An antibody Fv against L-rhamnose 1-epimerase

The target was a bacterial L-rhamnose 1-epimerase, and the site was a largely helical surface rich in lysine and arginine.

Target sequence: MKRVGSITGIKSDKIEYYKKLHAKAWPGVLKKLKECNIRNYSIYLQKIENKHYLFSYFEYTGVDFDKDMKKMAADRITKRWWKETDPTQNPLPEAASKKQVWTNMEEVFHTN

Starting antibody: VH: EVQLVQSGAEVKKPGSSVKVSCKASGGIFTHYGINWVRQAPGQGLEWMGGIFILRGTANYAQKFQGRVTITADESTSTAYMELSSLRSEDTAVYFCARRDFTTTDTLDIWGQGTMVTVSS VL: QSVLTQPPSASGTPGLRVTISCSGSSSNIEEGSVNWYQHLPGTAPKLLIHSDDERASGVPDRFSGSKSGTSASLAISGLQSEDEADYYCAADYLDSDIIVFGGGTKLTVL

Co-folded model of the target and the binder:
């Protein structure tokens, strides 16, 4: 099992749209997450000083993470979903330099 | 079940405008798009444009840019297509169709069609 | 001219197989998604195939879709007289909400 914690920024004027999208997340997106062995996927919103950030967590239960992530990235419904979510987000500099949205965080503690 | 019900047939003069309504019943409206496709006599299907309800923005085929306006009213689950500066070649059956971004990303539910006749 | 090219007509014999082709570009057929519609005059179009090769709900197994490069194909096996209709391919552009239709193919069942 692999645990993934990540962070990105969110545009303050896009927070309500982001929440509306996720309140009724698309069945096709949820199906692809499950097919790619992702579970316990949570996204948290926090304001830090004058900026807003999203923190995410999910668990990966598959055998080949890179292969499953490529399968997800090739999925048409998932691409349409990202077309709606990507414009709401402000990637941190490291992620932006790699043309990515999320910055992976170091896990410093885990217990069962 | 989602059903799309369109307003009735219209006869218009050249130079005028027409506004066709498309009411969606029975389903989640905001996470869908409503698209408009027409068929002139003896012609094929022609996509005019569509709106993604939740985002509130519309896209149009180049041919209709500037003459067509597509809008939606979430409170009544109704979309509208308005075509201005009508010409005789705009005589056609106009269909609305649901674009289901959430599963198929295609036009899976169609309205019954609205005949618009443009004659002097 | 239609952005997607289909033969204007096709014919087939009951019980046999017919295919209808659709040619486009890298930006629509190859990179986008291909859909197929059945249209009986006087009615609304009906979705047959979405996502290149997936049948819509209630569509018989004898309808199938395929895509290779910038070309797509609809196949109808076990052809029946009620399959006589107009068939349209359609594609979208991945980077926009734009949809394009083929010119349509009139299928005659002899």
């Amino acid at each position: 099992m692999k645990r993934v914690g990540s962070i990105t920024g969110i545009k303050s004027d896009k927070i309500e749209y982001y929440k509306k999208l996720h309140a009724k997340a698309w069945p096709g997106v949820l199906k692809k997450l499950k097919e790619c062995n992702i579970r316990n996927y949570s996204i948290y919103l926090q304001k830090i000083e004058n900026k807003h950030y999203l923190f995410s967590y999910f668990e990966y239960t598959g055998v080949d993470f890179d292969k499953d992530m490529k399968k997800m990235a090739a999925d048409r419904i998932t691409k349409r979903w990202w077309k709606e979510t990507d414009p709401t987000q402000n990637p941190l500099p490291e992620a932006a330099s790699k043309k990515q949205v999320w910055t992976n965080m170091e896990e410093v503690f885990h217990t069962n | 079940e989602v059903q799309l019900v369109q307003s009735g047939a219209e006869v218009k003069k050249p130079g005028s405008s027409v506004k066709v309504s498309c009411k969606a019943s029975g389903g989640i409206f905001t996470h869908y798009g409503i698209n408009w496709v027409r068929q002139a006599p003896g012609q094929g299907l022609e996509w005019m444009g569509g709106i993604f309800i939740l985002r509130g923005t519309a896209n149009y085929a180049q041919k209709f840019q500037g003459r067509v306006t597509i809008t939606a009213d979430e409170s009544t689950s109704t979309a509208y297509m308005e075509l201005s500066s009508l010409r005789s070649e705009d005589t056609a059956v106009y269909f609305c169709a649901r674009r289901d971004f959430t599963t198929t990303d295609t036009l899976d539910i169609w309205g019954q069609g609205t005949m618009v006749t443009v004659s002097s | 001219q239609s952005v997607l090219t289909q033969p204007p007509s096709a014919s087939g014999t009951p019980g046999l197989r017919v295919t209808i082709s659709c040619s486009g570009s890298s930006s629509n057929i190859e990179e986008g998604s291909v859909n197929w519609y059945q249209h009986l005059p006087g009615t609304a179009p009906k979705l047959l195939i979405h996502s290149d090769d997936e049948r819509a709900s209630g569509v018989p197994d004898r309808f199938s879709g395929s895509k290779s490069g910038t070309s797509a194909s609809l196949a109808i096996s076990g052809l029946q007289s009620e399959d006589e209709a107009d068939y349209y391919c359609a594609a979208d552009y991945l980077d926009s909400d734009i949809i394009v239709f083929g010119g349509g193919t009139k299928l005659t069942v002899l």

Every structure and outcome here was computed, and none was measured at the bench. Numbering runs sequentially along each chain.

At the start, the heavy chain covered target residues Tyr17, Lys20, Leu21, Lys24, Trp26 and Glu84. Both chains met the target's basic cluster of Arg76, Lys79, Arg80 and Lys83. Each step modified the running best, initially this antibody.

1. We begin with heavy-chain F52L, at a phenylalanine that rested against target Glu84. Predicted binding was much weaker. The leucine only grazed target Arg80 and Glu84, and heavy-chain His31 lost its hydrogen bond to target Trp26. The aromatic ring probably helped seat the surrounding loops.

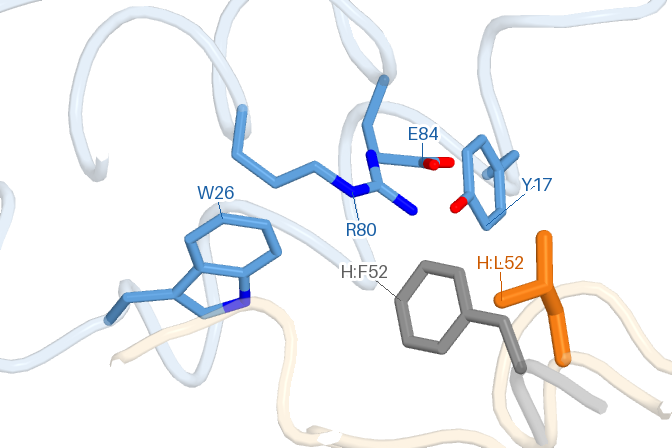
Heavy-chain F52L, with the old side chain gray, the new one orange, and target Tyr17, Trp26, Arg80 and Glu84 blue. These views use one predicted model apiece and draw its polar contacts as dashes; the text follows the consensus of the predictions, so the two can differ.

2. Light-chain S33M and L94Q changed residues lying against target Arg76 and Lys79, respectively. Predicted affinity decreased. Methionine kept the Arg76 contact, while glutamine scarcely reached Lys79. Lost hydrophobic packing may explain it, although neither mutation was tested alone.

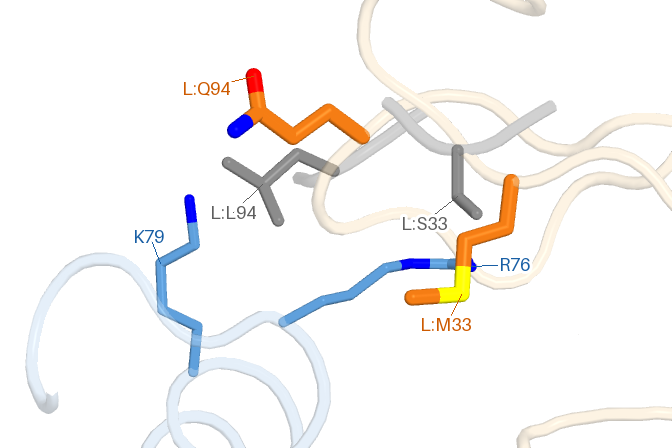
Light-chain S33M and L94Q with target Arg76 and Lys79.

3. Light-chain D95E lengthened an aspartate that only brushed target Lys83. The mutation was predicted to be beneficial and entered the running best. The new residue hydrogen-bonded to Lys83 through its backbone, suggesting that the gain came from how the loop sat.

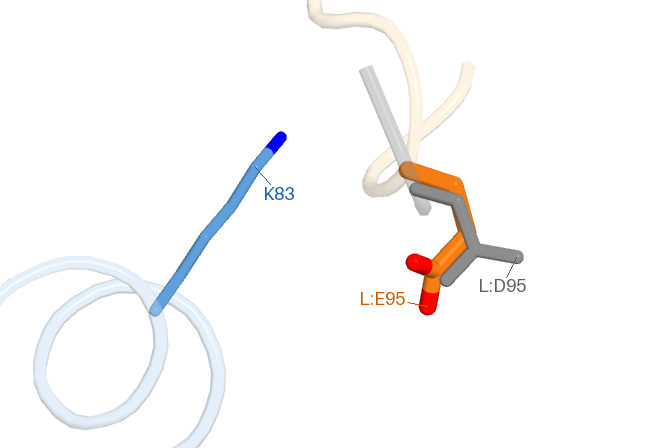
Light-chain D95E with target Lys83.

4. Light-chain L94D replaced a leucine that touched target Lys79 and made a backbone hydrogen bond to target Lys83. This variant was predicted to bind more weakly. Aspartate found no stable partner despite the nearby positive charges, so packing along the lysine's hydrocarbon stem apparently mattered more.

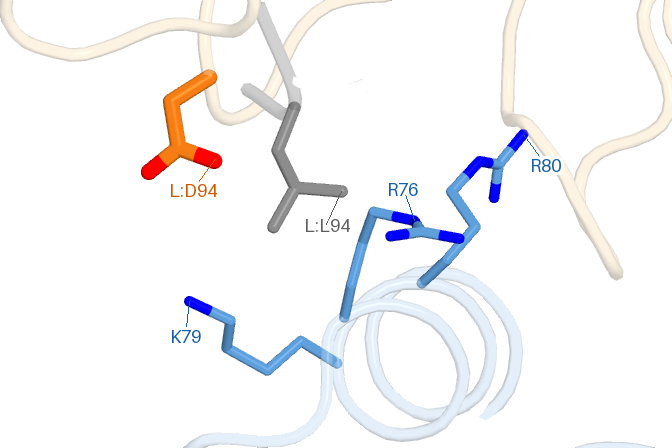
Light-chain L94D with target Arg76, Lys79 and Arg80.

5. Next came heavy-chain F52S and R55K. The phenylalanine had packed against target Glu84, while the arginine salt-bridged to it and touched target Tyr17. Predicted affinity decreased sharply. Serine made no lasting contact, and lysine touched Glu84 without the bridge or the Tyr17 packing. Either substitution could have contributed.

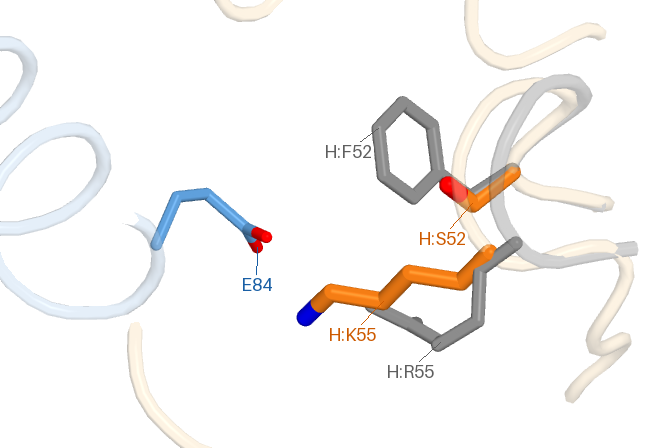
Heavy-chain F52S and R55K with target Glu84, the old binder overlaid on the new pose.

6. Light-chain Y93F removed the hydroxyl from a tyrosine without a steady target contact. It was predicted to be neutral and was not kept. Phenylalanine just skimmed target Arg76, suggesting that the hydroxyl contributed little.

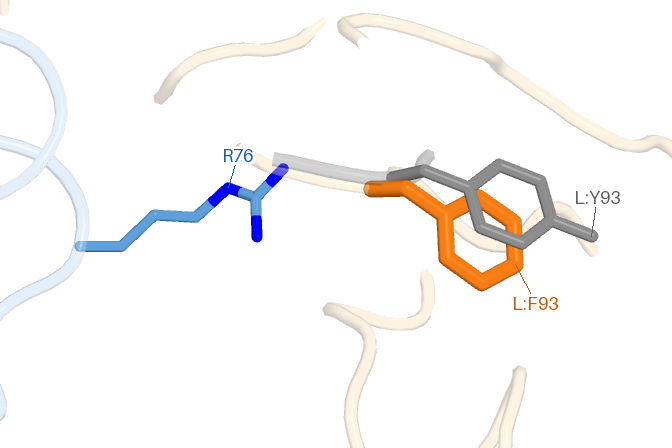
Light-chain Y93F with target Arg76.

7. This step paired heavy-chain G33A and R55K. The glycine had no regular target partner, while the arginine engaged target Tyr17 and Glu84. Predicted binding was weaker. Lysine preserved both interactions and alanine added none, but heavy-chain His31 lost its packing on target Leu21 and hydrogen bond to target Trp26. Perhaps the added methyl disturbed CDR-H1.

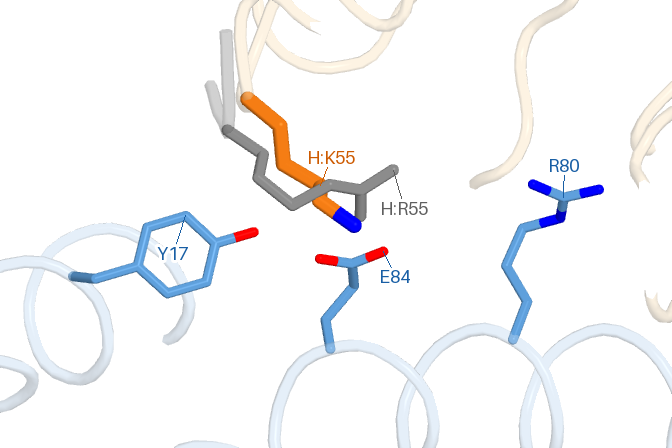
Heavy-chain R55K with target Tyr17, Arg80 and Glu84.

8. Light-chain G32A added a methyl to a glycine that grazed target Arg76. Predicted affinity increased, giving a new running best. Alanine itself held no contact, but heavy-chain Asp105 gained packing and a salt bridge with target Arg80, while light-chain Asp97 lost its bridge to target Lys83. The benefit was presumably indirect.

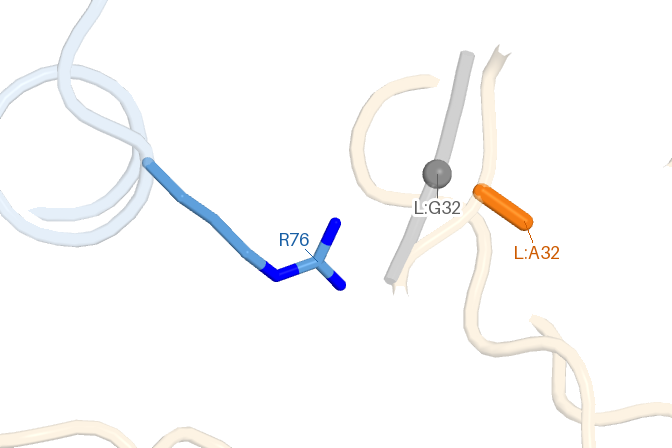
Light-chain G32A with target Arg76.

9. Heavy-chain G33A and F52S changed the noncontacting glycine and the ring against target Glu84. Together they were predicted to be deleterious. Neither new residue engaged the target, and neighboring CDR-H2 residues lost their packing on target Tyr17 and Lys20, consistent with the ring supporting that loop.

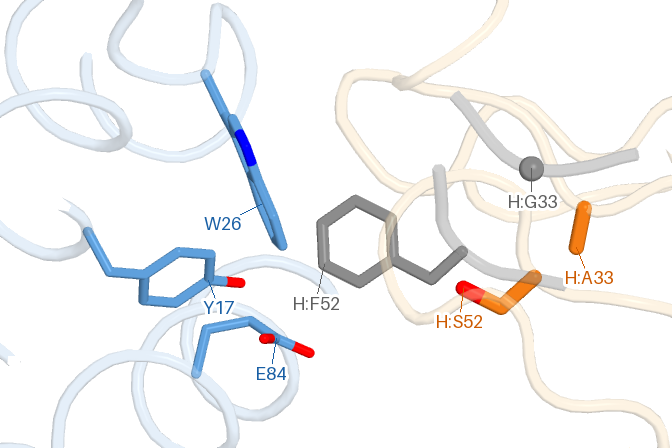
Heavy-chain G33A and F52S with target Tyr17, Trp26 and Glu84.

10. Heavy-chain F52N came with light-chain L94I. The phenylalanine touched target Glu84, and the leucine by now lay against all four residues of the basic cluster. The pair was predicted to bind much more weakly. Asparagine hydrogen-bonded to Glu84, while isoleucine kept the backbone bond to target Lys83 but packed only against target Arg76. New polar contacts apparently could not repay the lost packing.

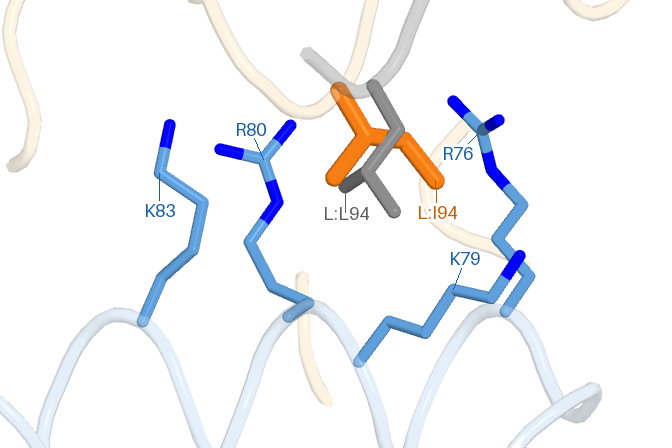
Light-chain L94I with target Arg76, Lys79, Arg80 and Lys83.

11. Heavy-chain D105F replaced the CDR-H3 aspartate that salt-bridged to target Arg76 and Arg80. Predicted binding was weaker. Phenylalanine settled against target Ile77 and the pose shifted. Losing both bridges likely outweighed that hydrophobic contact.

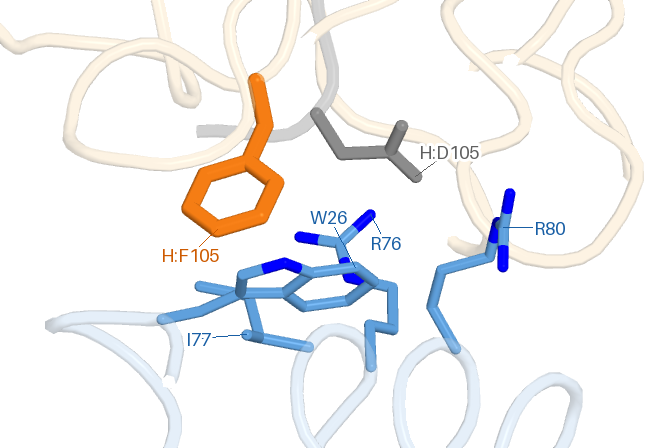
Heavy-chain D105F with target Trp26, Arg76, Ile77 and Arg80.

12. Light-chain S33N and L94Y altered the serine beside target Arg76 and the leucine spanning the basic cluster. A large decrease in predicted affinity followed. Asparagine added a hydrogen bond to Arg76, but light-chain Asp92 lost its backbone bond there, and tyrosine packed only against target Lys79 and Arg80. The bulkier ring may have fitted poorly.

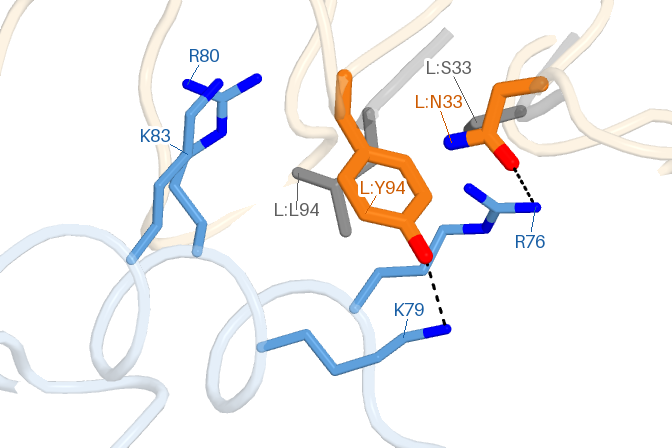
Light-chain S33N and L94Y with target Arg76, Lys79, Arg80 and Lys83.

13. Heavy-chain I53L and R55K changed an isoleucine without stable target contacts and the arginine engaging target Tyr17 and Glu84. The variant was predicted to bind more tightly and became the running best. Lysine kept both interactions, and leucine made none. Heavy-chain Phe29 now touched target Lys24, and heavy-chain His31 hydrogen-bonded to the backbone of target Lys20. The loops may have settled better, but neither mutation can take sole credit.

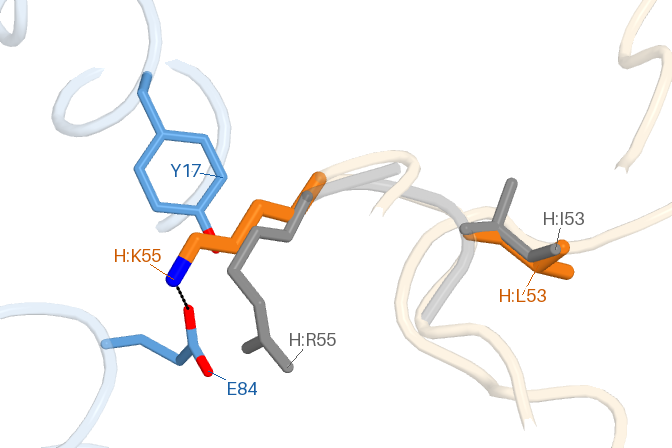
Heavy-chain I53L and R55K with target Tyr17 and Glu84.

14. Heavy-chain F52V put a small branched residue in place of the ring against target Glu84. It was predicted to be strongly deleterious. Valine held no target contact, and both newly gained CDR-H1 contacts disappeared. Hydrophobicity alone seemed insufficient here.

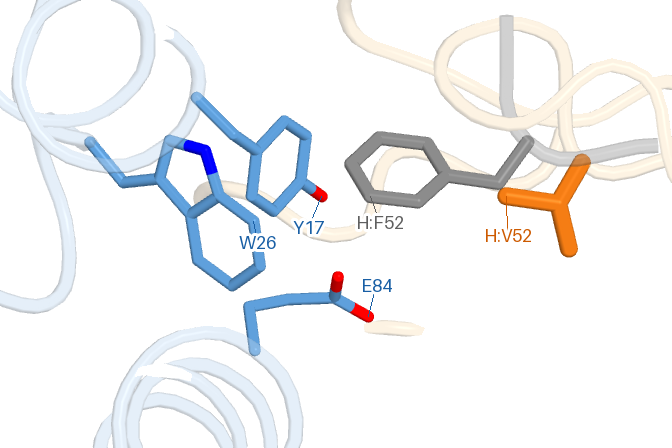
Heavy-chain F52V with target Tyr17, Trp26 and Glu84.

15. Heavy-chain D105N removed the charge from the aspartate bridging target Arg76 and Arg80. Predicted affinity decreased. Asparagine made only glancing contact with target Ile77 and Arg80. Because the shape hardly changed, charge was probably what mattered.

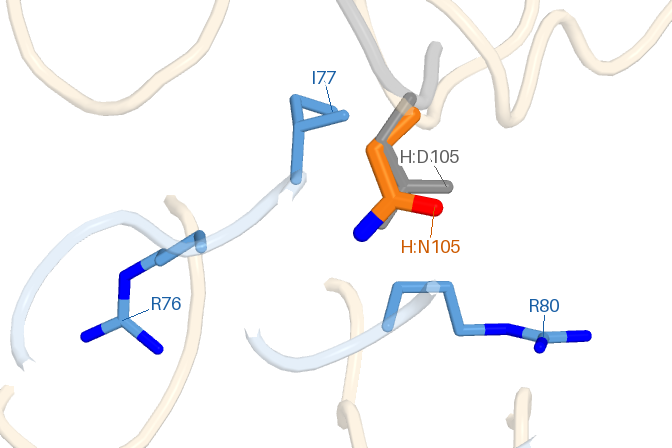
Heavy-chain D105N with target Arg76, Ile77 and Arg80.

16. Light-chain E54K and Y93F changed a glutamate with no steady target partner and a tyrosine now brushing target Arg76. Predicted binding was essentially unchanged, and the running best stood. The contacts stayed the same, suggesting that both positions were peripheral.

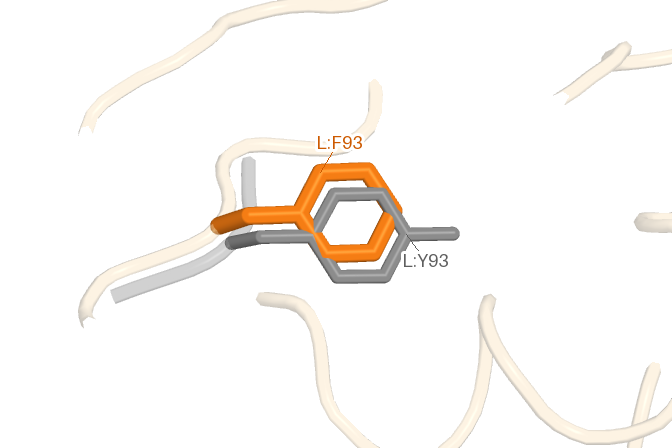
Light-chain Y93F, with no target residue near enough to draw.

17. Heavy-chain F52S and light-chain S33D replaced residues resting against target Glu84 and Arg76, respectively. Predicted binding was far weaker. Aspartate gained a salt bridge to Arg76, but the new serine lacked a target contact, and CDR-H1 lost contacts with target Lys20, Leu21 and Lys24. Removing the ring probably dominated.

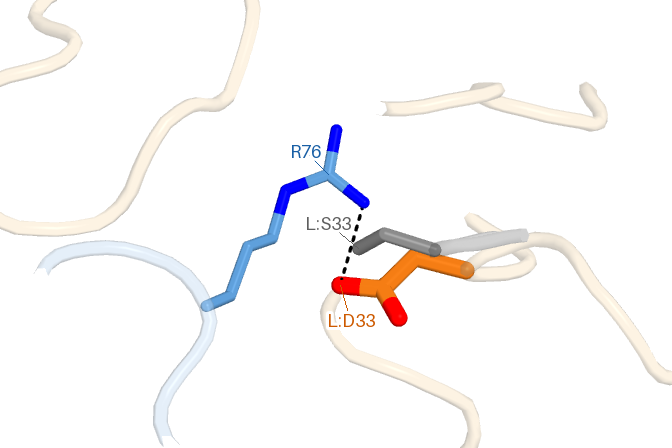
Light-chain S33D with target Arg76.

The overall best came from step 13 and carried light-chain D95E and G32A with heavy-chain I53L and R55K. Its predicted binding was much stronger than the starting antibody's, and its interface was modelled with confidence.

Final antibody: VH: EVQLVQSGAEVKKPGSSVKVSCKASGGIFTHYGINWVRQAPGQGLEWMGGIFLLKGTANYAQKFQGRVTITADESTSTAYMELSSLRSEDTAVYFCARRDFTTTDTLDIWGQGTMVTVSS VL: QSVLTQPPSASGTPGLRVTISCSGSSSNIEEASVNWYQHLPGTAPKLLIHSDDERASGVPDRFSGSKSGTSASLAISGLQSEDEADYYCAADYLESDIIVFGGGTKLTVL

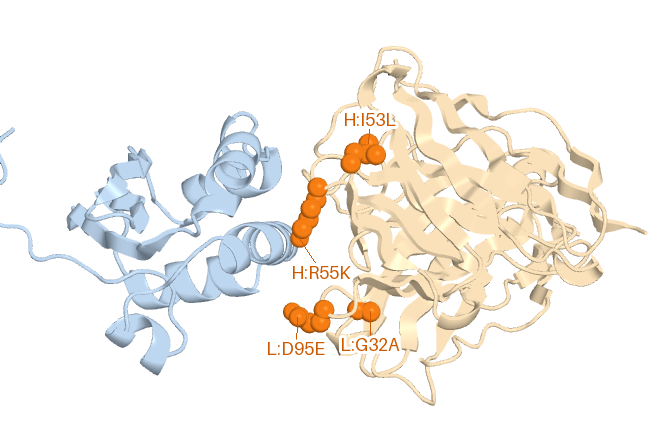
The whole final complex, with the target pale blue, the antibody pale orange and the mutated side chains as orange spheres.

So what did this target want? The predictions favored phenylalanine at heavy-chain 52, against target Glu84, and leucine at light-chain 94, along target Lys79, Arg80 and Lys83. They also favored a negative charge at heavy-chain 105, facing target Arg76 and Arg80. At heavy-chain 55, either arginine or lysine could pair with target Glu84, though lysine's outcome depended on the accompanying mutation.

Other contacts came from positions that were never varied. Light-chain Asp92 and Asp97 bridged to target Arg76 and Arg80, respectively, while heavy-chain His31, Leu54, Phe101 and Thr102 covered the target patch around Tyr17, Leu21 and Trp26.

The predictions argued against shrinking heavy-chain Phe52, neutralizing heavy-chain Asp105, or replacing light-chain Leu94, even with an acid that seemed to suit its basic surroundings. They favored keeping those anchors and making conservative mutations in the loops around them.